The target was a tautomerase domain-containing protein from Trichostrongylidae, a family of parasitic nematodes. Its site combined a helical surface, an adjoining strand and nearby loops. The binder was a nanobody, numbered sequentially along its chain. All structures and binding effects here were computed, and none was measured.

Target sequence: MPMVRVATNLPDKDVPANFEERLTDLLAESMNKPRARIAVEMMAGQRIMHGGVRNPVVLIKVHILYL

Starting nanobody: QVQLVESGGGLVQAGGSLRLSCAVSGRTFSKYPFGWFRQAPGKEREFVAGIVEVLDWSYVADSAKGRFTISRDNAKNSVYLQMDSLKPEDTALYYCAAEEFDLDGILVFGGNYKYWGQGTQVTVSS

Computed backbone of the complex, before any changes:
């Protein structure tokens, strides 16, 4: 089962309201999986540094869960 | 190879508007991130706005929020920055930037992008 975890240092108000739905649809198409078999987690407001700075960043990691 | 060419800069009075364009040529008009940056003389380059169309996500830096809007036209392979209510402090060389990005990775709105244009000058007078 695909699981996608998204972390950002942007506050929740700056994340699109439809983000999880949009990402679910993209993954369903690209992986040829039904939407019901995809999980998307958005973690906004995280403390993230990249390249030594705290500029706005989004980390996206796709995990395949074998259950 | 991807090339980015900015246009639409110029001299405008405070309170005025400009629309910057970024024409994208080469092998990839990416459905991944584009960004606008600016650099005033003697200052560090700063992030202005970014867009990831496939995620329906755009973000505008606090200094420009409510005044600037970023958009794309996929048919014309172009990215735009609409700048309204311009202030003298918006005077800078404006750059378009692009990054190739898979959904399993890192998107940095204000980070180091791979591809850069040459810049277009915006000058806002009092």
């Amino acid at each position: 089962m695909p699981m996608v975890r998204v972390a950002t240092n942007l506050p929740d108000k700056d994340v699109p309201a439809n983000f999880e739905e949009r990402l679910t649809d993209l993954l369903a198409e690209s992986m040829n999986k039904p939407r019901a078999r995809i999980a998307v987690e958005m973690m906004a407001g995280q403390r993230i540094m990249h390249g030594g700075v705290r500029n706005p960043v989004v980390l996206i990691k796709v995990h395949i869960l074998y259950l | 190879q991807v090339q980015l060419v900015e246009s639409g800069g110029g001299l405008v009075q405070a309170g005025g508007s400009l629309r910057l364009s970024c024409a994208v040529s080469g092998r990839t008009f990416s459905k991944y991130p584009f960004g606008w940056f600016r650099q005033a003389p003697g200052k560090e380059r700063e992030f202005v706005a970014g867009i990831v169309e496939v995620l329906d996500w755009s973000y505008v830096a606090d200094s420009a929020k409510g005044r600037f809007t970023i958009s794309r036209d996929n048919a014309k392979n172009s990215v735009y920055l609409q700048m309204d209510s311009l202030k003298p402090e918006d005077t800078a060389l404006y750059y378009c930037a692009a990054e190739e990005f898979d959904l399993d990775g890192i998107l940095v709105f204000g980070g180091n992008y791979k591809y850069w244009g040459q810049g277009t000058q915006v000058t806002v007078s009092s």

Initially, the binder's CDR2 loop lay against target F19, R22, L23 and L26, while CDR3 made backbone hydrogen bonds along target P56 to V62. Each mutant was built on, and compared with, the best design so far, called the baseline. Mutations always refer to the binder.

## Mutant 1: W57K and D104W

For W57K with D104W, the model expected binding to fall sharply. In CDR2, W57 had packed against target L10, V15, P16, F19, M42 and V58; in CDR3, D104 had formed a salt bridge with target K61. The mutant could not be placed reliably. Lysine probably suited that hydrophobic patch poorly, though either mutation could have contributed.

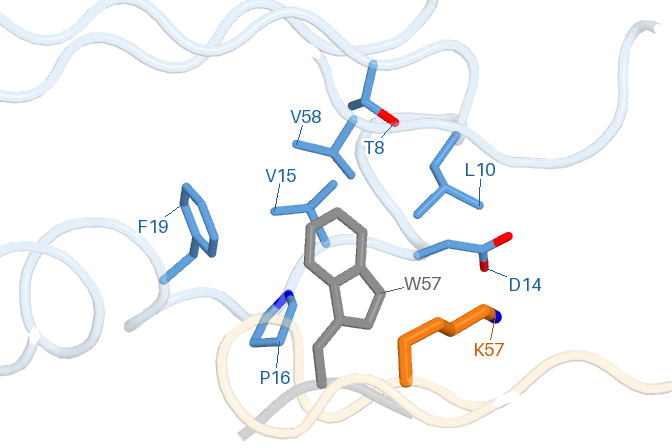
W57K near target L10, P16, F19 and V58, with the old side chain gray, the new one orange and target residues blue. These views use one predicted model apiece and draw its polar contacts as dashes; the text goes by what most predictions agree on, which may be fewer bonds.

## Mutant 2: L55I and G110A

L55I with G110A was evaluated for binding, and the prediction was neutral. In CDR2, isoleucine kept leucine's contact with target F19 but lost L23. CDR3 position 110 only grazed the target either way. These modest changes seemed tolerated, but were not kept.

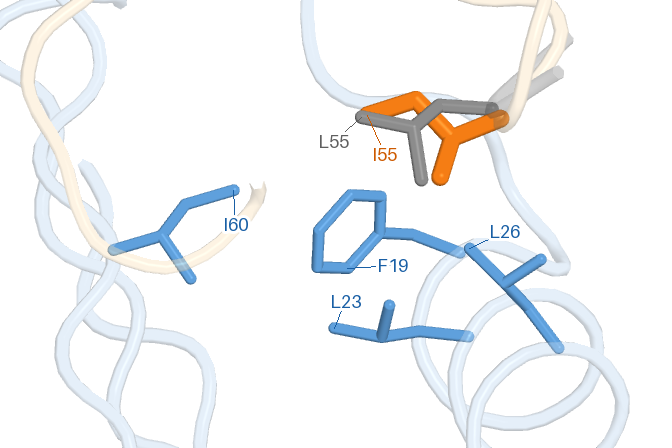
L55I beside target F19, L23 and L26.

## Mutant 3: I106F

With I106F in CDR3, binding was expected to stay level with the baseline. Phenylalanine packed against target H50 and L59 as isoleucine had, suggesting that extra bulk offered little. The baseline stayed.

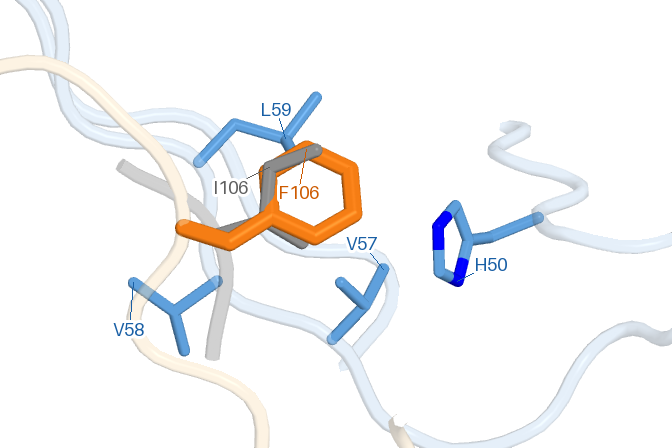
I106F beside target H50 and L59.

## Mutant 4: L107T and V108L

If L107T and V108L were made, binding was predicted to be better. The backbone hydrogen bond to target V58 passed from binder position 107 to 108, suggesting that CDR3 had slid along the strand. T107 now packed against target H50 and L59, while L108 reached the hydrophobic V58 and I60 instead of V57. Neither mutation could be credited alone, and both entered the baseline.

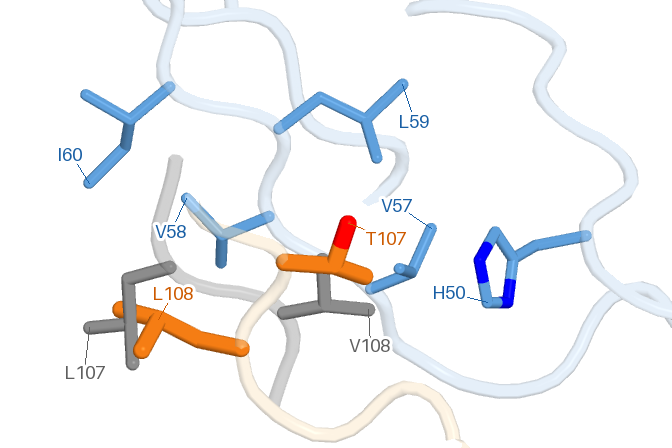
V108L and L107T near target H50, V58, L59 and I60, with the old binder overlaid on the new pose.

## Mutant 5: E100R and D104Y

For E100R with D104Y, the model expected binding to fall. CDR3 position 100 made no lasting target contact with either residue. Tyrosine packed against target V62, which D104 had only brushed. The pair also made the loop more positive near target K61, a possible reason for the decline.

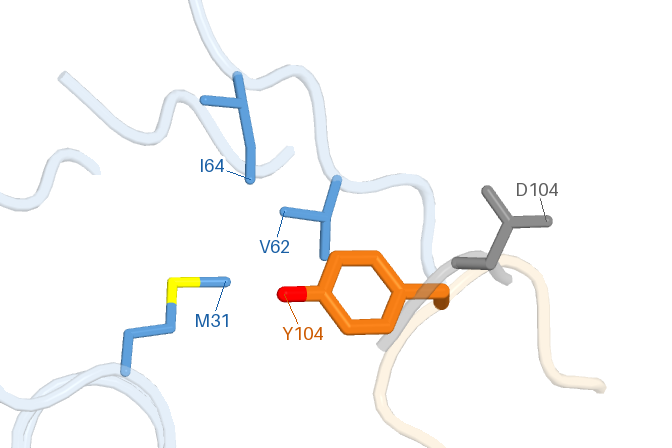
D104Y near target M31, V62 and I64.

## Mutant 6: L103G

L103G was assessed next, and the predicted effect on binding was strongly unfavorable. This CDR3 leucine had packed against target L27 and M31, whereas glycine made no persistent contact. Losing that hydrophobic packing, and perhaps loosening the loop, plausibly hurt in this baseline.

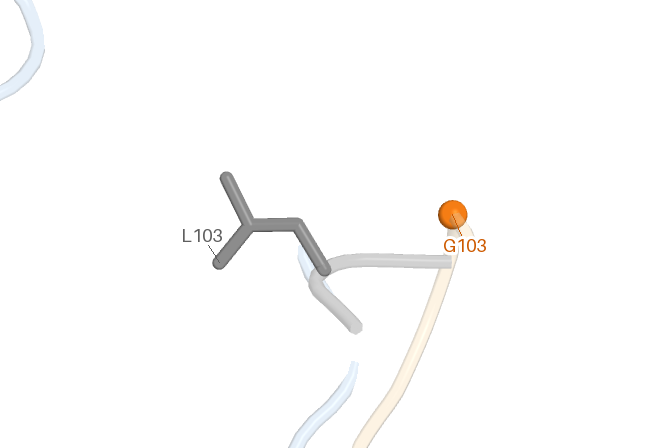
L103G, with the old binder overlaid on the new pose and no target residue close enough to draw.

## Mutant 7: G105E

Once G105E was introduced into CDR3, binding was expected to increase. Glycine had merely skimmed target I60, but glutamate packed against target K61 and formed a salt bridge with it. Binder D104 also gained a backbone hydrogen bond with target V62, although L103 lost target L27. The charge pairing probably helped, and E105 joined the baseline.

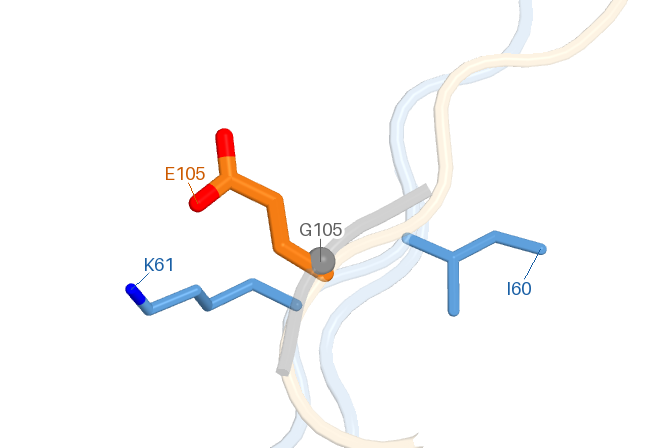
G105E beside target I60 and K61.

## Mutant 8: Y59V

If Y59V were made in CDR2, binding was predicted to be poorer. Tyrosine had packed against target L10, D14 and P56 and hydrogen-bonded to D14. Valine kept L10 and P56 but lost D14, presumably because it was short and lacked a hydroxyl.

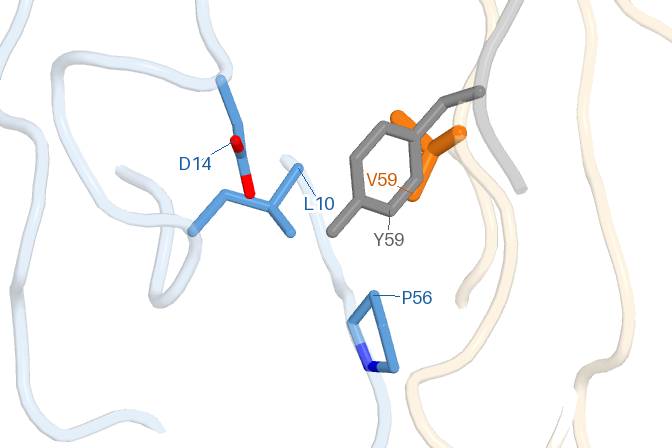
Y59V near target L10, D14 and P56.

## Mutant 9: V54M and L55W

For V54M with L55W, the model expected binding to drop. Both CDR2 positions kept their packing, 54 against target L26 and 55 against F19, R22 and L23, and each added a hydrogen bond. However, binder F101 lost target L26, and the E105 salt bridge disappeared. The added bulk may have displaced CDR3.

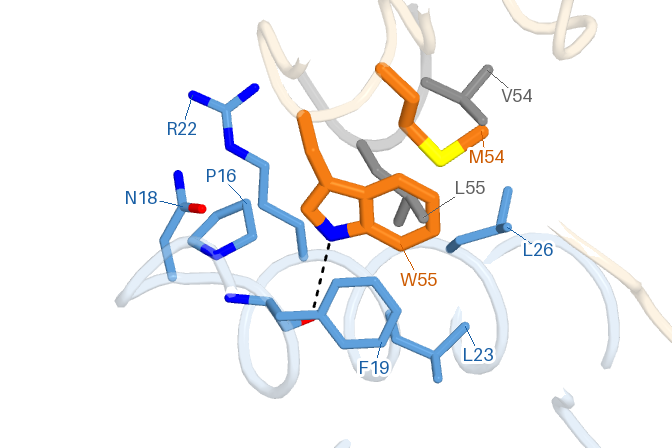
L55W and V54M near target F19, R22, L23 and L26.

## Mutant 10: T107V

T107V was evaluated, and the binding prediction was unfavorable. Valine resembles threonine in shape and still packed against target H50 and L59, but the E105 salt bridge was lost. The swap replaced a hydroxyl with a methyl, so polarity seemed to matter, although no hydrogen bond from T107 was identified.

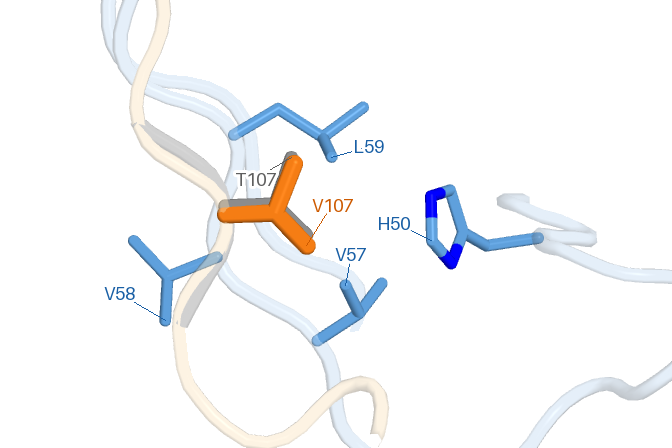
T107V beside target H50 and L59.

## Mutant 11: L55E and F109M

With L55E and F109M, binding was expected to decrease greatly. E55 gained a salt bridge with target R22 but lost L23, while binder D56 lost its own bridge to R22. In CDR3, M109 retained phenylalanine's packing against target V58 and added a backbone hydrogen bond. One salt bridge had thus replaced another, and a charge beside target F19 was probably costly, though the methionine's share was unknown.

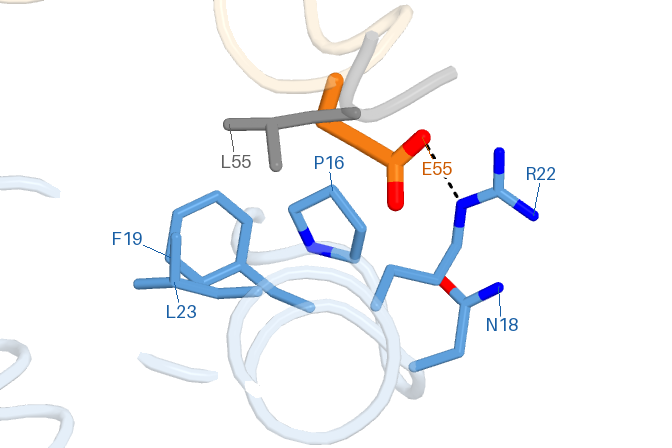
L55E near target F19, R22 and L23.

## Mutant 12: L103G and N112D

If L103G and N112D were made together, binding was predicted to improve. In CDR3, D112 kept asparagine's packing against target H50 and added a hydrogen bond, a natural pairing of carboxylate and histidine. G103 only brushed target V62, while binder F101 gained target L23 and I60.

Unlike in mutant 6, L103 had been touching only target S30, so it may have had less to lose. The two contributions could not be separated, and both mutations were carried forward.

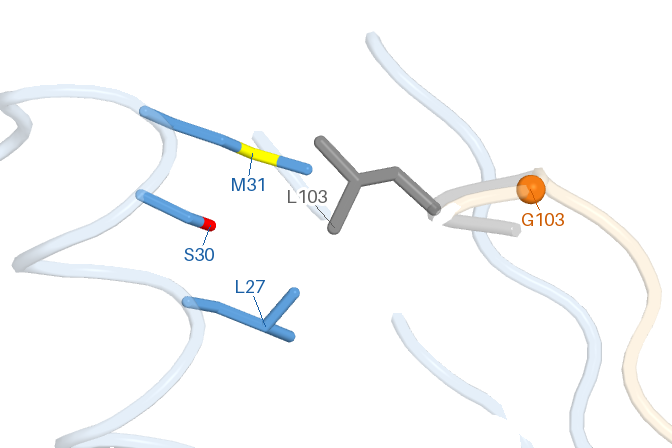
L103G near target L27, S30 and M31.

## Mutant 13: T107I and G110P

For T107I with G110P, the model expected binding to fall steeply. T107 had rested against target H50 and L59, and the G110 backbone had hydrogen-bonded to H50. No dependable pose emerged for the mutant. Isoleucine removed the hydroxyl, while proline restricts the backbone and lacks an amide hydrogen, so either could have disrupted the loop.

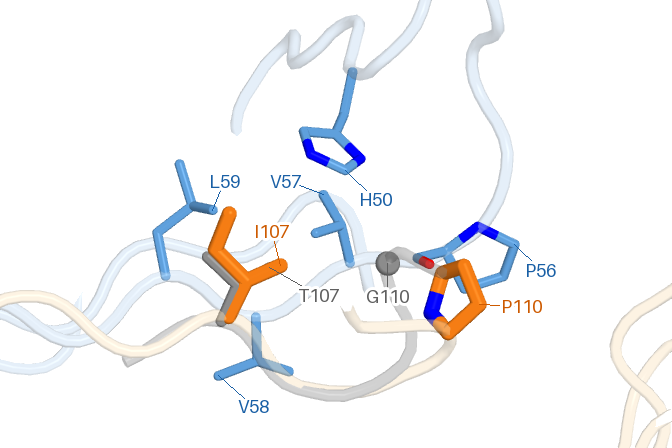
T107I and G110P near target H50, P56, V57 and L59.

## Mutant 14: Y59E and F101L

Y59E with F101L was assessed, and the predicted effect on binding was unfavorable. E59 lost target P56 and replaced the hydrogen bond to target D14 with a nearby like charge. In CDR3, F101 had packed against target L23, L26 and I60, whereas leucine only grazed L26. Repulsion and lost packing were both plausible costs.

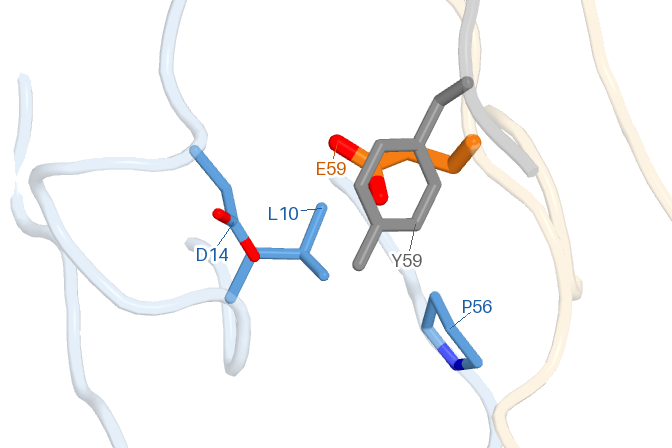
Y59E near target L10, D14 and P56.

## Mutant 15: I106F and G110N

Once I106F and G110N were combined, binding was expected to remain about level. F106 kept the backbone hydrogen bond with target I60 and added packing there. N110 kept the bond to target H50 and gained contacts with N55 and P56. Binder D56 lost its salt bridge and Y59 its hydrogen bond, perhaps offsetting those gains. Neither mutation was kept.

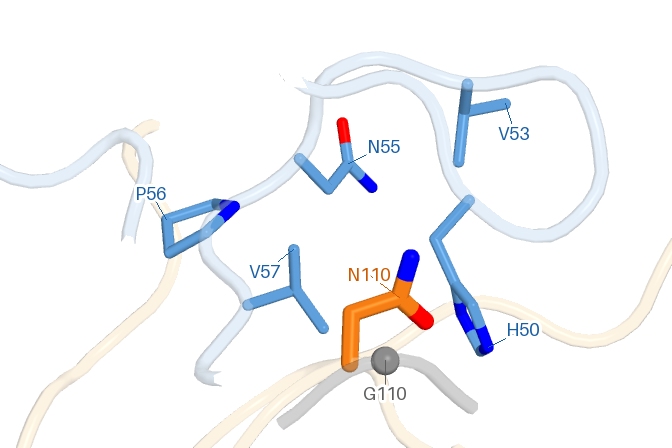
G110N near target H50, N55 and P56.

## Mutant 16: D56Y and G110L

If D56Y and G110L were made, binding was predicted to be much poorer. In CDR2, Y56 still touched target R22 but could not form a salt bridge. L110 packed against target H50 and V57 but lost the backbone hydrogen bond to H50. Binder T107 and D112 also lost packing against that histidine, suggesting crowding, though neither mutation was isolated.

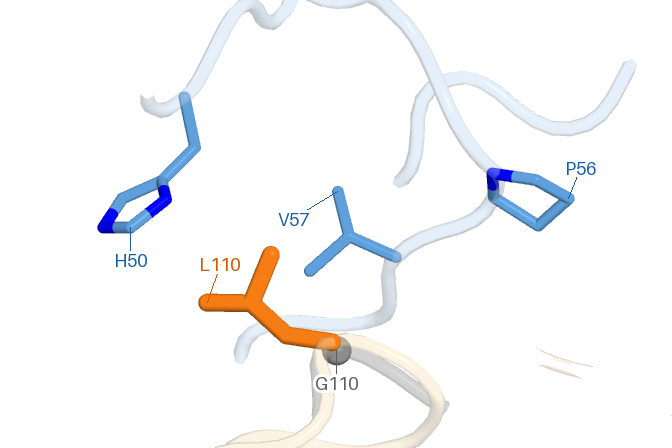
G110L near target H50, P56 and V57.

## Mutant 17: T107L

For T107L, the model expected binding to fall sharply. Leucine still touched target H50 and L59, but binder F101 lost target L23, and L108 lost target I60. The larger side chain may have disturbed its neighbors' fit. Together with mutant 10, this suggested that position 107 suited a small, polar residue.

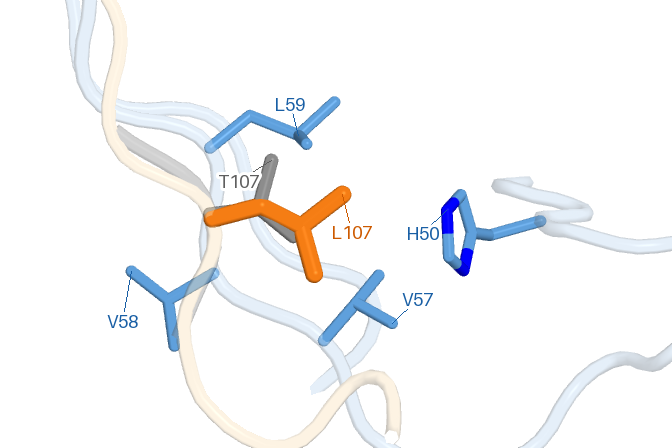
T107L beside target H50 and L59.

## Mutant 18: L55V and D112Y

L55V with D112Y was evaluated, and the binding prediction was unfavorable. Valine retained contact with target F19, R22 and L23. Y112 packed against target H50 but lost aspartate's hydrogen bond, and binder G110 lost its bond to H50 too. That weakened polar network was a likely cause, although the shorter valine may have contributed.

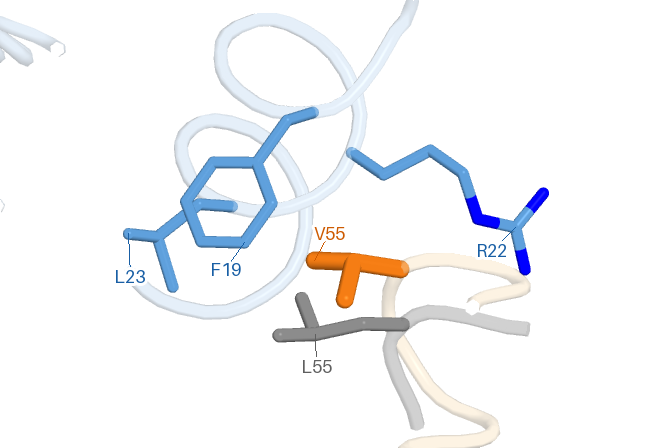
L55V beside target F19, R22 and L23.

## Mutant 19: D56S and W57E

With D56S and W57E, binding was expected to decrease greatly. D56 had formed a salt bridge with target R22, and W57 had covered target L10, P16, F19 and V58. As in mutant 1, a double mutant with a charge at position 57 yielded no reliable pose. Serine's inability to form the bridge may have added to the damage.

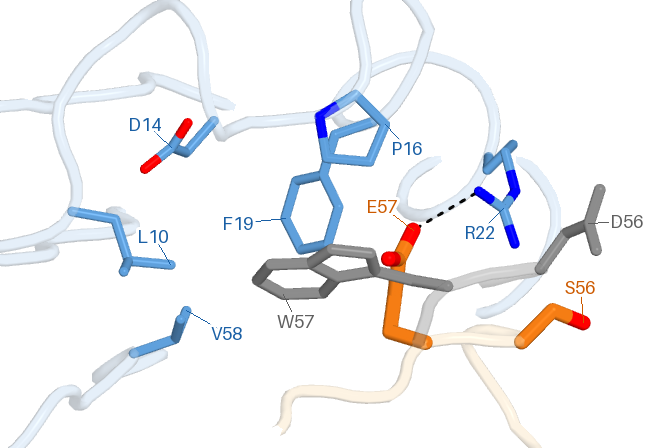
W57E and D56S near target L10, P16, F19, R22 and V58.

## What the predictions favored

The best design was mutant 12, carrying L103G, G105E, L107T, V108L and N112D, all in CDR3. It had a confidently modelled interface and was predicted to bind far better than the starting nanobody.

Final nanobody: QVQLVESGGGLVQAGGSLRLSCAVSGRTFSKYPFGWFRQAPGKEREFVAGIVEVLDWSYVADSAKGRFTISRDNAKNSVYLQMDSLKPEDTALYYCAAEEFDGDEITLFGGDYKYWGQGTQVTVSS

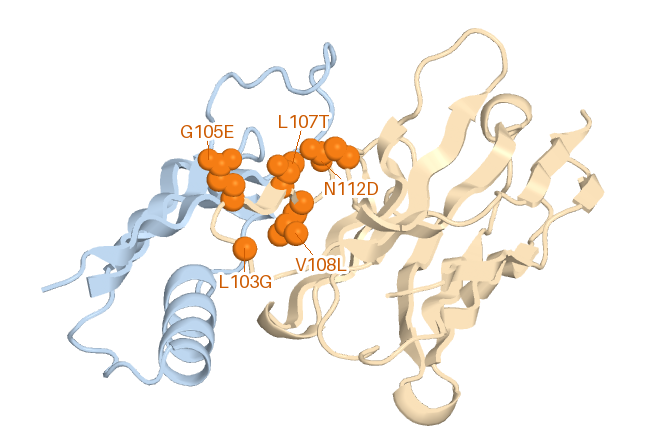
The final complex, with the target pale blue, the binder pale orange and side chains that differ from the start as orange spheres.

The predictions favored hydrophobic cover for the target's nonpolar surface: binder W57 over L10, P16, F19 and V58, a medium aliphatic residue at 55 against F19, and F101 against L23, L26 and I60. Binder D104, I106 and L108 paired through their backbones with the target strand, with L108 also packing against V58 and I60.

Around this core, the predictions favored complementary polar groups: binder D56 for target R22, E105 for K61, the Y59 hydroxyl for D14, and D112 and the G110 backbone for H50. Position 107 did best as threonine, while 106 tolerated phenylalanine and glycine at 103 depended on context.

The clearest things to avoid were valine or leucine in place of T107, and valine at 59. Evidence from double mutants also argued against charges at 55 or 57, an acid at 59, extra bulk at 54 and 55, and proline or leucine at 110.